Fitting a minibinder to a Cellulomonas nucleotidyl transferase domain

This site posed a problem of mixed chemistry. On the target, a polymerase nucleotidyl transferase domain-containing protein from Cellulomonas, a tryptophan and several aliphatic side chains lay between acidic and basic patches. A binder had to cover the greasy parts without stranding the charges. All structures and binding outcomes here were computed, and none was tested experimentally.

Target sequence: MIHVDERQHRALVELCARYGFARLEVFGSVARDEDRADSDIDVLYDLLPGRHVTWEIVDAAEEMSEILGRPVDLVSRRAVHPLLRERIETEAQALYAA

Starting binder, 90 residues: PYRLTAKDARQRGSTAYVLLELEDPRGRSDPVLVRVKGGVARVIAQYDLFLVLGPTAVRRGRDVTVTLDAVPRSDLDAEPERLTATRRLQ

Here is the predicted structure of the unmutated complex.
Amino acid sequence: MIHVDERQHRALVELCARYGFARLEVFGSVARDEDRADSDIDVLYDLLPGRHVTWEIVDAAEEMSEILGRPVDLVSRRAVHPLLRERIETEAQALYAA
Amino acid sequence: PYRLTAKDARQRGSTAYVLLELEDPRGRSDPVLVRVKGGVARVIAQYDLFLVLGPTAVRRGRDVTVTLDAVPRSDLDAEPERLTATRRLQ
Repeated sequence: MIHVDERQHRALVELCARYGFARLEVFGSVARDEDRADSDIDVLYDLLPGRHVTWEIVDAAEEMSEILGRPVDLVSRRAVHPLLRERIETEAQALYAA
Repeated sequence: PYRLTAKDARQRGSTAYVLLELEDPRGRSDPVLVRVKGGVARVIAQYDLFLVLGPTAVRRGRDVTVTLDAVPRSDLDAEPERLTATRRLQ
């Protein structure tokens, strides 16, 4: 579980609007409360219809890391193997929804 | 035949990113973006044509070599195609 204050939340909303994110969810060790101080925050993303990103996702992850104060690893939901997707979605915790 | 081309590679700190183009036998293609951090490769962006499995990466000097298995999303039971591409970091 991750706690986001009001300032961080506003910054995330503005970031998501700029990059066209429809949804962000934390998964992995942070979502399971098993993280260490040096653990990255794993974040699944979905894009709004008609939006595509390549290199921009690197910039988005860096900005999100600055907002949250920890390294963020952004991963497309579409890049998750179907066999693993159910497990990841079961543990996921919403961070943003458009 | 399926084709994997490394279009660009960039380094941000100790992390490398490789932008690949994965093309099917009909010439349709998707981008695939792979992050290489701490010796571990992960697909962080991909789209509609393929499911990409098990990327691995080796860095030798300024060159990054990515190997991955590709399966067309239209036939997830197909035998994966193993593909390799190399690109110099900028």

Each mutant was built on the baseline, the best design so far, which changed only when a mutant was predicted to beat it. All replacements were in the binder.

The first mutant combined p.Arg10Ala and p.Ile44Leu. Arg10 had rested on target Trp55, while Ile44 touched target Ile57 and made backbone hydrogen bonds to target Tyr45 and Ser76. The pair weakened predicted affinity. Both new residues kept the packing partners, but the Ser76 bond vanished, perhaps because leucine, lacking β-branching, held the strand less well.

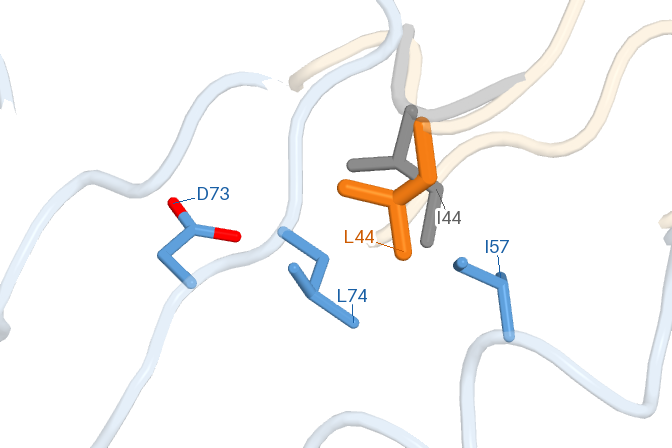
Replacement p.Ile44Leu near target Ile57, Asp73 and Leu74, with the old side chain gray, the new one orange and target residues blue. In every panel, a dashed line is a polar contact in that particular model; the description keeps to bonds found in a majority of the models.

Next, p.Arg10Leu accompanied p.Arg35Asn, which removed an arginine that lay against target Asp73 and formed a salt bridge with it. Modelled binding was worse than the baseline's. Leu10 still met target Trp55, but Asn35 hardly reached the aspartate, suggesting that it was too short.

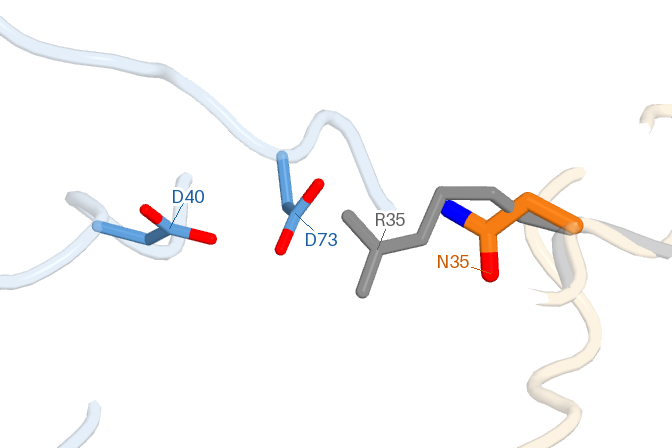
Replacement p.Arg35Asn near target Asp40 and Asp73.

Another mutant paired p.Arg35Asn with p.Tyr17Phe, whose original ring covered target Trp55 and Val58. This sequence was predicted to bind more loosely. Phe17 preserved both contacts, so Asn35, again only grazing target Asp73, was the more visible suspect.

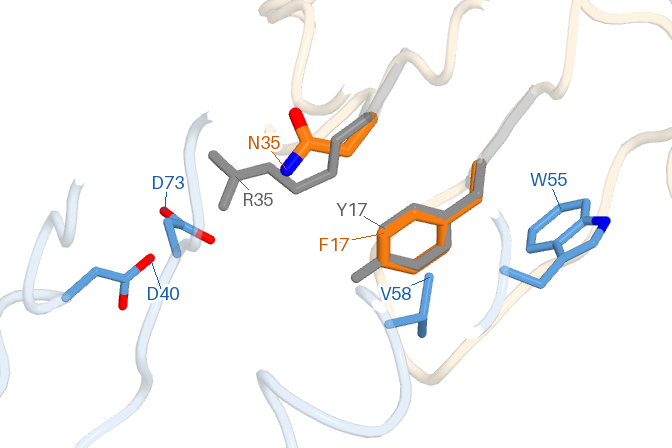
Replacements p.Tyr17Phe and p.Arg35Asn with target Asp40, Trp55, Val58 and Asp73.

Then came p.Asp8Glu and p.Arg42Lys. Asp8 had touched target Trp55, and Arg42 had bridged target Asp42 and Asp73 while leaning on target Val75. Weaker binding was expected of this variant. Glu8 added a hydrogen bond to the tryptophan, but Lys42 kept only the Asp73 bridge. Its compact amine may have spanned the acids less well than a broad guanidinium.

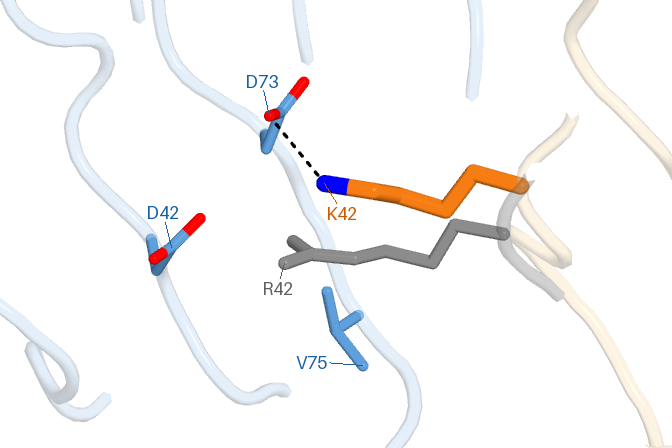
Replacement p.Arg42Lys with target Asp42, Asp73 and Val75.

The pair p.Arg42Met and p.Arg73Met removed that same arginine and another, which hydrogen-bonded to the backbone of target Arg78 but sat near the like charges of target Arg78 and Arg85. The computed effect was to leave binding about as it was. Met42 retained target Val75, Met73 made little contact, and binder Lys37 picked up target Asp73. That substitute bridge and reduced repulsion may have offset the losses.

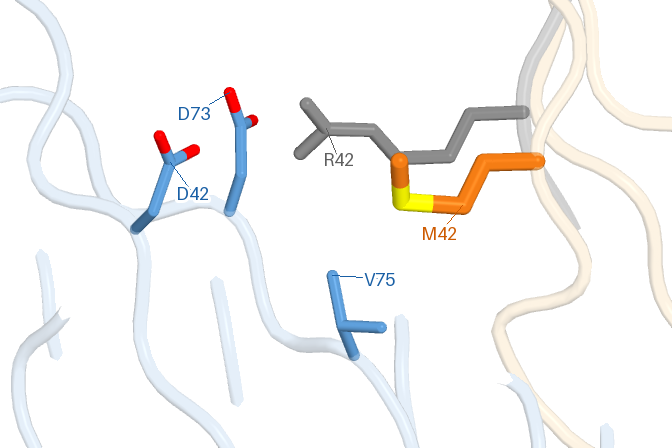
Replacement p.Arg42Met with target Asp42, Asp73 and Val75.

In the mutant with p.Leu33Ala and p.Tyr47Gln, the outgoing leucine had packed against target Trp55. The tyrosine had rested on target His52 and hydrogen-bonded to target Val53 and Arg78. Applied to the baseline, the pair strongly disfavored predicted binding. Gln47 bonded to His52 and Arg78 but lost Val53, and Ala33 left the tryptophan. Stripping away hydrophobic cover was a plausible cause.

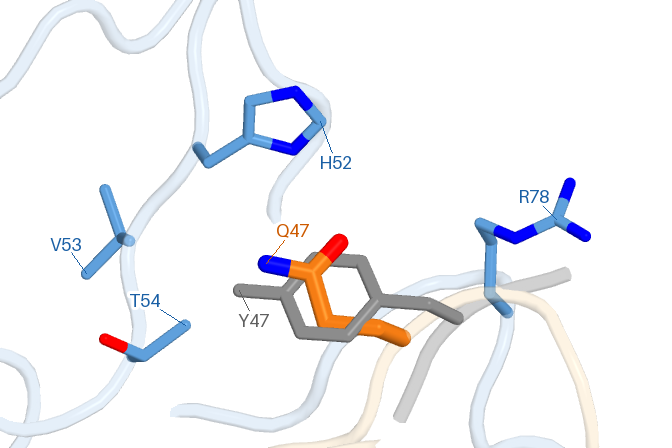
Replacement p.Tyr47Gln with target His52, Val53, Thr54 and Arg78.

Replacements p.Asp8Glu and p.Tyr17Leu both altered residues lying on target Trp55, with Tyr17 also covering target Val58. They lowered modelled affinity. The new residues touched the same partners, so the contacts did not explain the decline.

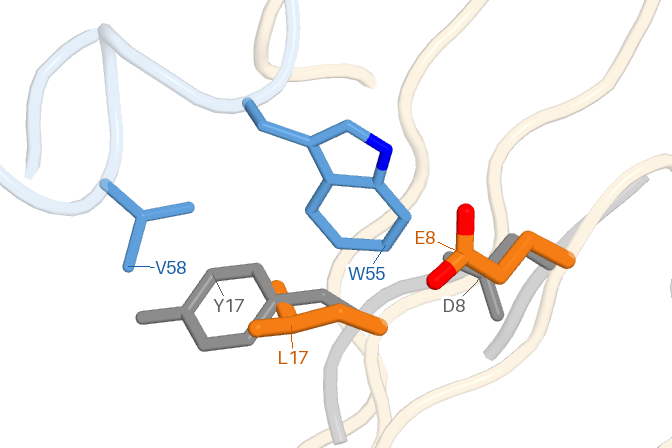
Replacements p.Tyr17Leu and p.Asp8Glu with target Trp55 and Val58.

With p.Arg10Trp and p.Leu19Phe, aromatic rings took over from an arginine on target Trp55 and a leucine on target Thr54 and Trp55. Predicted binding was far below the baseline's. The complex could not be placed reliably, so crowding around the tryptophan remained only a guess.

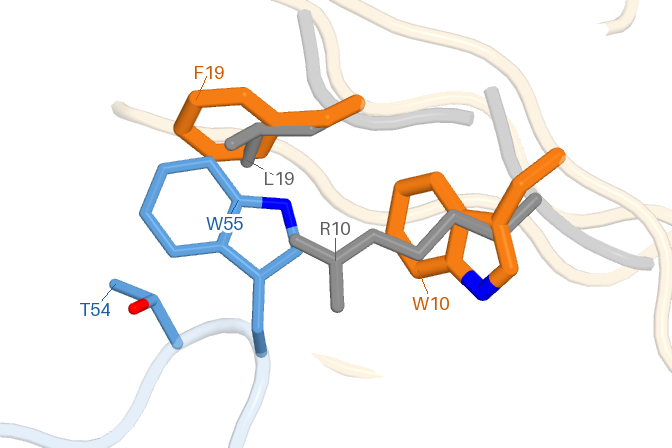
Replacements p.Leu19Phe and p.Arg10Trp with target Thr54 and Trp55.

The next pair was p.Arg10Lys, again beside target Trp55, and p.Asp48Gly, which removed a salt bridge to target Arg78. The modelled sequence bound less tightly. Lys10 stayed on the tryptophan, but Gly48 scarcely met Arg78, and binder Tyr47 lost its backbone bond to that arginine. The aspartate had probably helped anchor this loop.

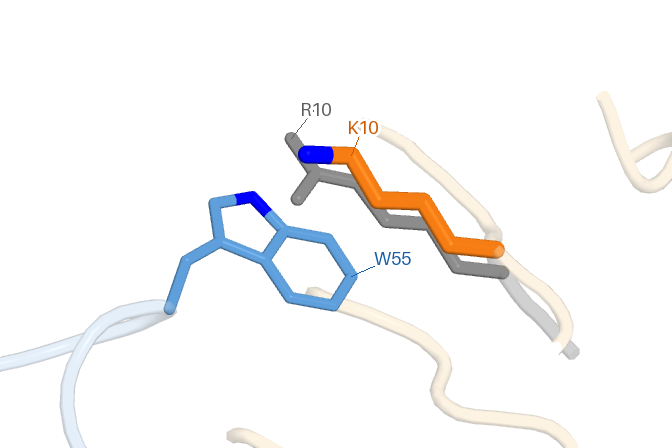
Replacement p.Arg10Lys beside target Trp55.

Replacement p.Arg35Gly removed the side chain facing target Asp73, while p.Leu51Phe enlarged one lying on target His81 and Pro82. The variant was expected to bind more weakly. Phe51 spread onto target Ala79 and Val80, but Gly35 made no lasting contact and binder Leu53 lost target His81. The broader ring apparently could not repay those losses.

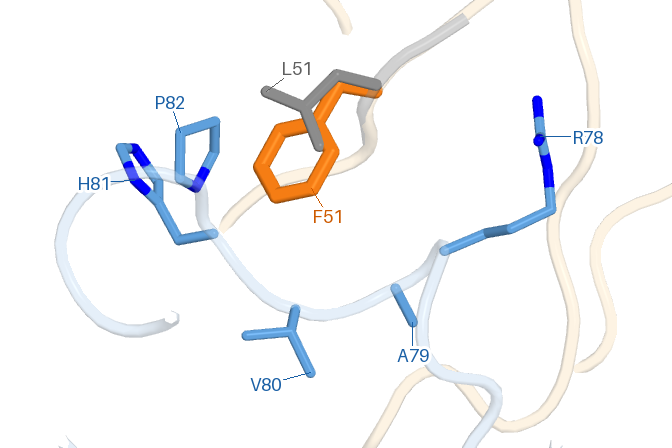
Replacement p.Leu51Phe with target Arg78, Ala79, Val80, His81 and Pro82.

Next were p.Asp8Leu, at a contact with target Trp55, and p.Arg42Trp, at the bridge to target Asp42 and Asp73. Their effect was to weaken computed binding severely. Leu8 still touched the tryptophan, whereas Trp42 found no steady partner. A rigid, uncharged ring seemed ill suited to this acidic patch.

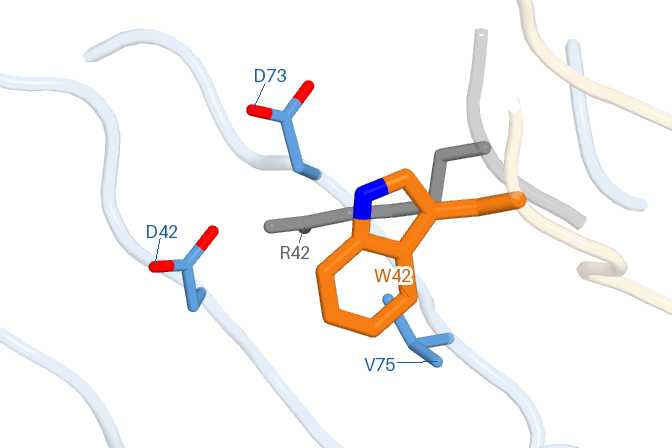
Replacement p.Arg42Trp with target Asp42, Asp73 and Val75.

Replacement p.Tyr17Trp enlarged the ring over target Trp55 and Val58, and p.Arg42Tyr again removed the arginine between the target aspartates. Together they disfavored modelled binding. Trp17 held its partners and binder Asp8 gained a hydrogen bond to Trp55, but Tyr42 disengaged, strengthening the case against rings there.

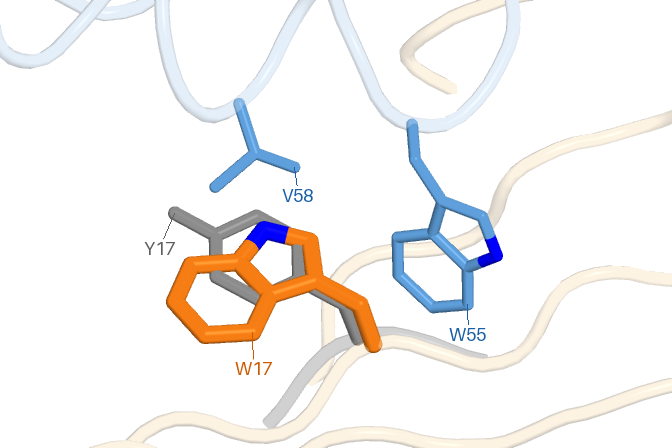
Replacement p.Tyr17Trp with target Trp55 and Val58.

The following mutant carried p.Ala45Met and p.Leu51Gln. Ala45 had only brushed target Tyr45, Val53 and Ser76, while Leu51 lay on target His81 and Pro82. The pair improved predicted affinity and became the baseline. Met45 reached target Thr54, which binder Leu19 and Pro31 released. Gln51 kept Pro82 and hydrogen-bonded to target Arg85 and the backbone of target Val80. An amide, able to donate and accept hydrogen bonds, plausibly suited this polar edge.

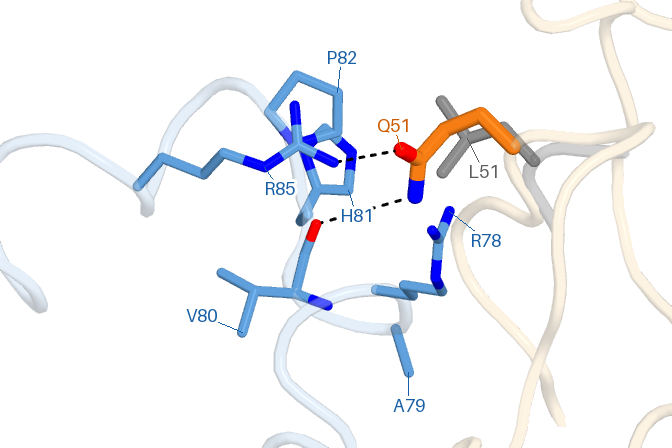
Replacement p.Leu51Gln with target Arg78, Ala79, Val80, His81, Pro82 and Arg85.

Then p.Met45Ala withdrew the methionine from target Thr54, and p.Tyr47Ala removed the ring engaging target His52 and Val53. Computed binding was on par with the new baseline, which stood. Both alanines made little contact, but binder Leu19 and Pro31 returned to Thr54. This hinted that Gln51 had supplied the preceding gain, and that losing Leu33 had mattered in the earlier steep decline, although neither was tested alone.

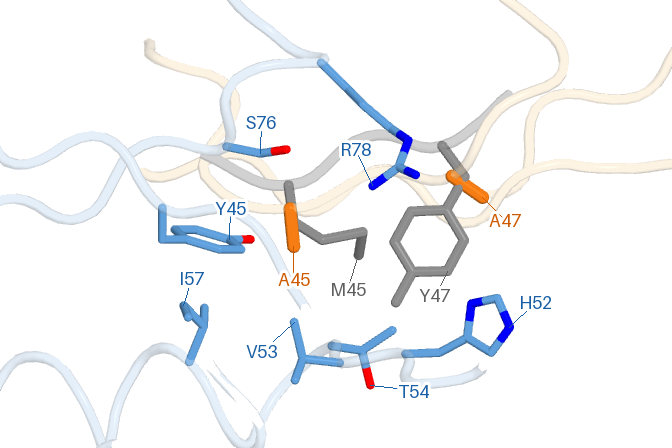
Replacements p.Met45Ala and p.Tyr47Ala with target Tyr45, His52, Val53, Thr54, Ile57, Ser76 and Arg78.

Replacements p.Leu19Tyr and p.Leu53Tyr exchanged leucines resting on target Trp55 and His81, respectively. The sequence was predicted to hold the target more loosely. Both tyrosines kept those contacts and Tyr53 added target Pro82, but binder Gln51 lost its hydrogen bonds, possibly displaced by the nearby ring.

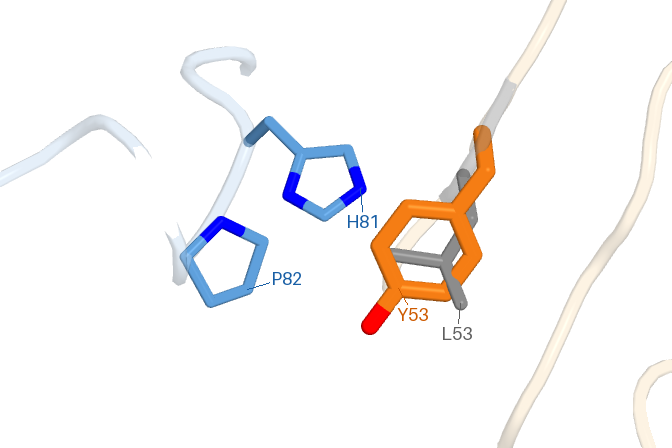
Replacement p.Leu53Tyr with target His81 and Pro82.

Next, p.Arg35Met removed the charge facing target Asp73, and p.Gln46Leu changed a loop residue touching target Ala79. Stronger binding was expected of this variant, and it became the baseline. Met35 still lay against the aspartate, binder Lys37 took over the salt bridge, and Leu46 covered target Arg78 as well as Ala79. Binder Ile44 and Gln51 lost their bonds to target Tyr45 and Val80, respectively. Methionine's reach, which asparagine and glycine lacked, and leucine's nonpolar surface may both have helped.

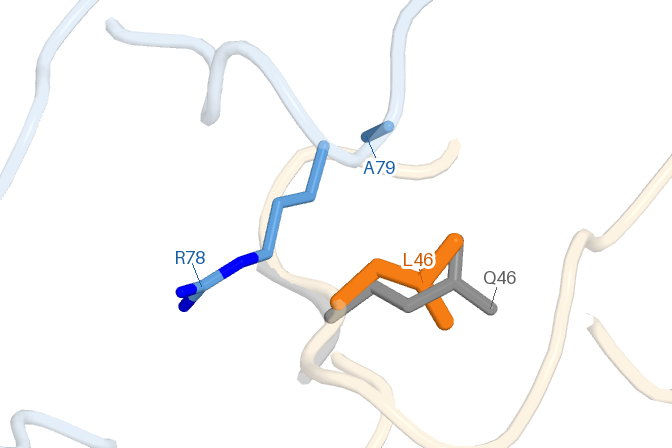
Replacement p.Gln46Leu with target Arg78 and Ala79.

Replacement p.Ala9Val, at a residue skimming target Trp55, came with p.Ile44Arg, where isoleucine now touched target Val75 and paired with the backbone of target Ser76. Their computed effect was to weaken binding. Val9 remained marginal. Arg44 kept the old contacts and bridged target Asp73, but binder Lys37 lost that partner and binder Arg42 lost its bridges, suggesting competition among crowded positive charges.

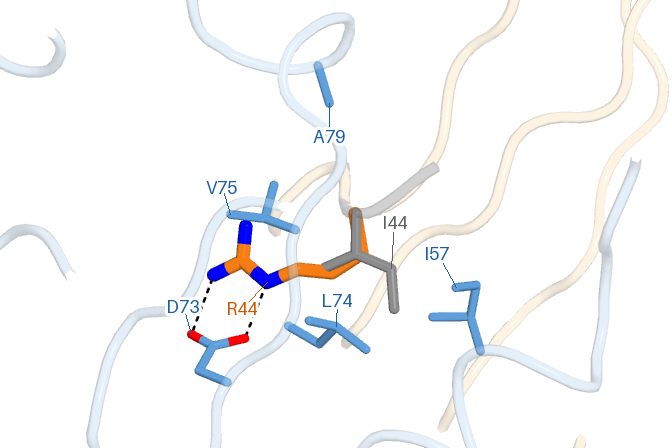
Replacement p.Ile44Arg with target Ile57, Asp73, Leu74, Val75 and Ala79.

The best design therefore carried p.Arg35Met, p.Ala45Met, p.Gln46Leu and p.Leu51Gln. Its interface was confidently modelled, and its predicted binding was far better than the starting binder's.

Final sequence: PYRLTAKDARQRGSTAYVLLELEDPRGRSDPVLVMVKGGVARVIMLYDLFQVLGPTAVRRGRDVTVTLDAVPRSDLDAEPERLTATRRLQ

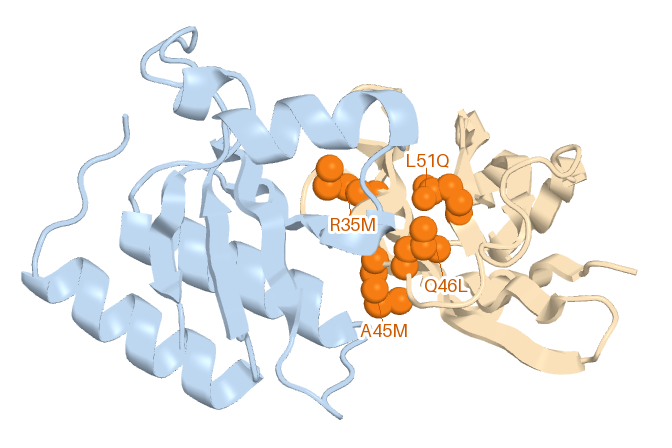
The whole final complex, with the target pale blue, the binder pale orange and side chains differing from the start as orange spheres.

Because replacements came in pairs, the lessons for single positions remained inferences. Around target Trp55, the predictions favored keeping binder Asp8, Arg10, Tyr17, Leu19 and Leu33, with Arg12 bridging nearby target Asp59 and Glu62. At the acidic patch around target Asp73, they favored Lys37 and Arg42 for charge, a long side chain such as methionine at binder position 35, and Ile44 pairing with the target strand. Along target Arg78 to Arg85, they favored nonpolar Leu46 and Leu53, acidic Asp48 and hydrogen-bonding Gln51, while binder positions 45 and 47 appeared more tolerant. They argued against rings at binder positions 19 and 42, short residues at 33 and 35, and an added charge that competed with existing salt bridges.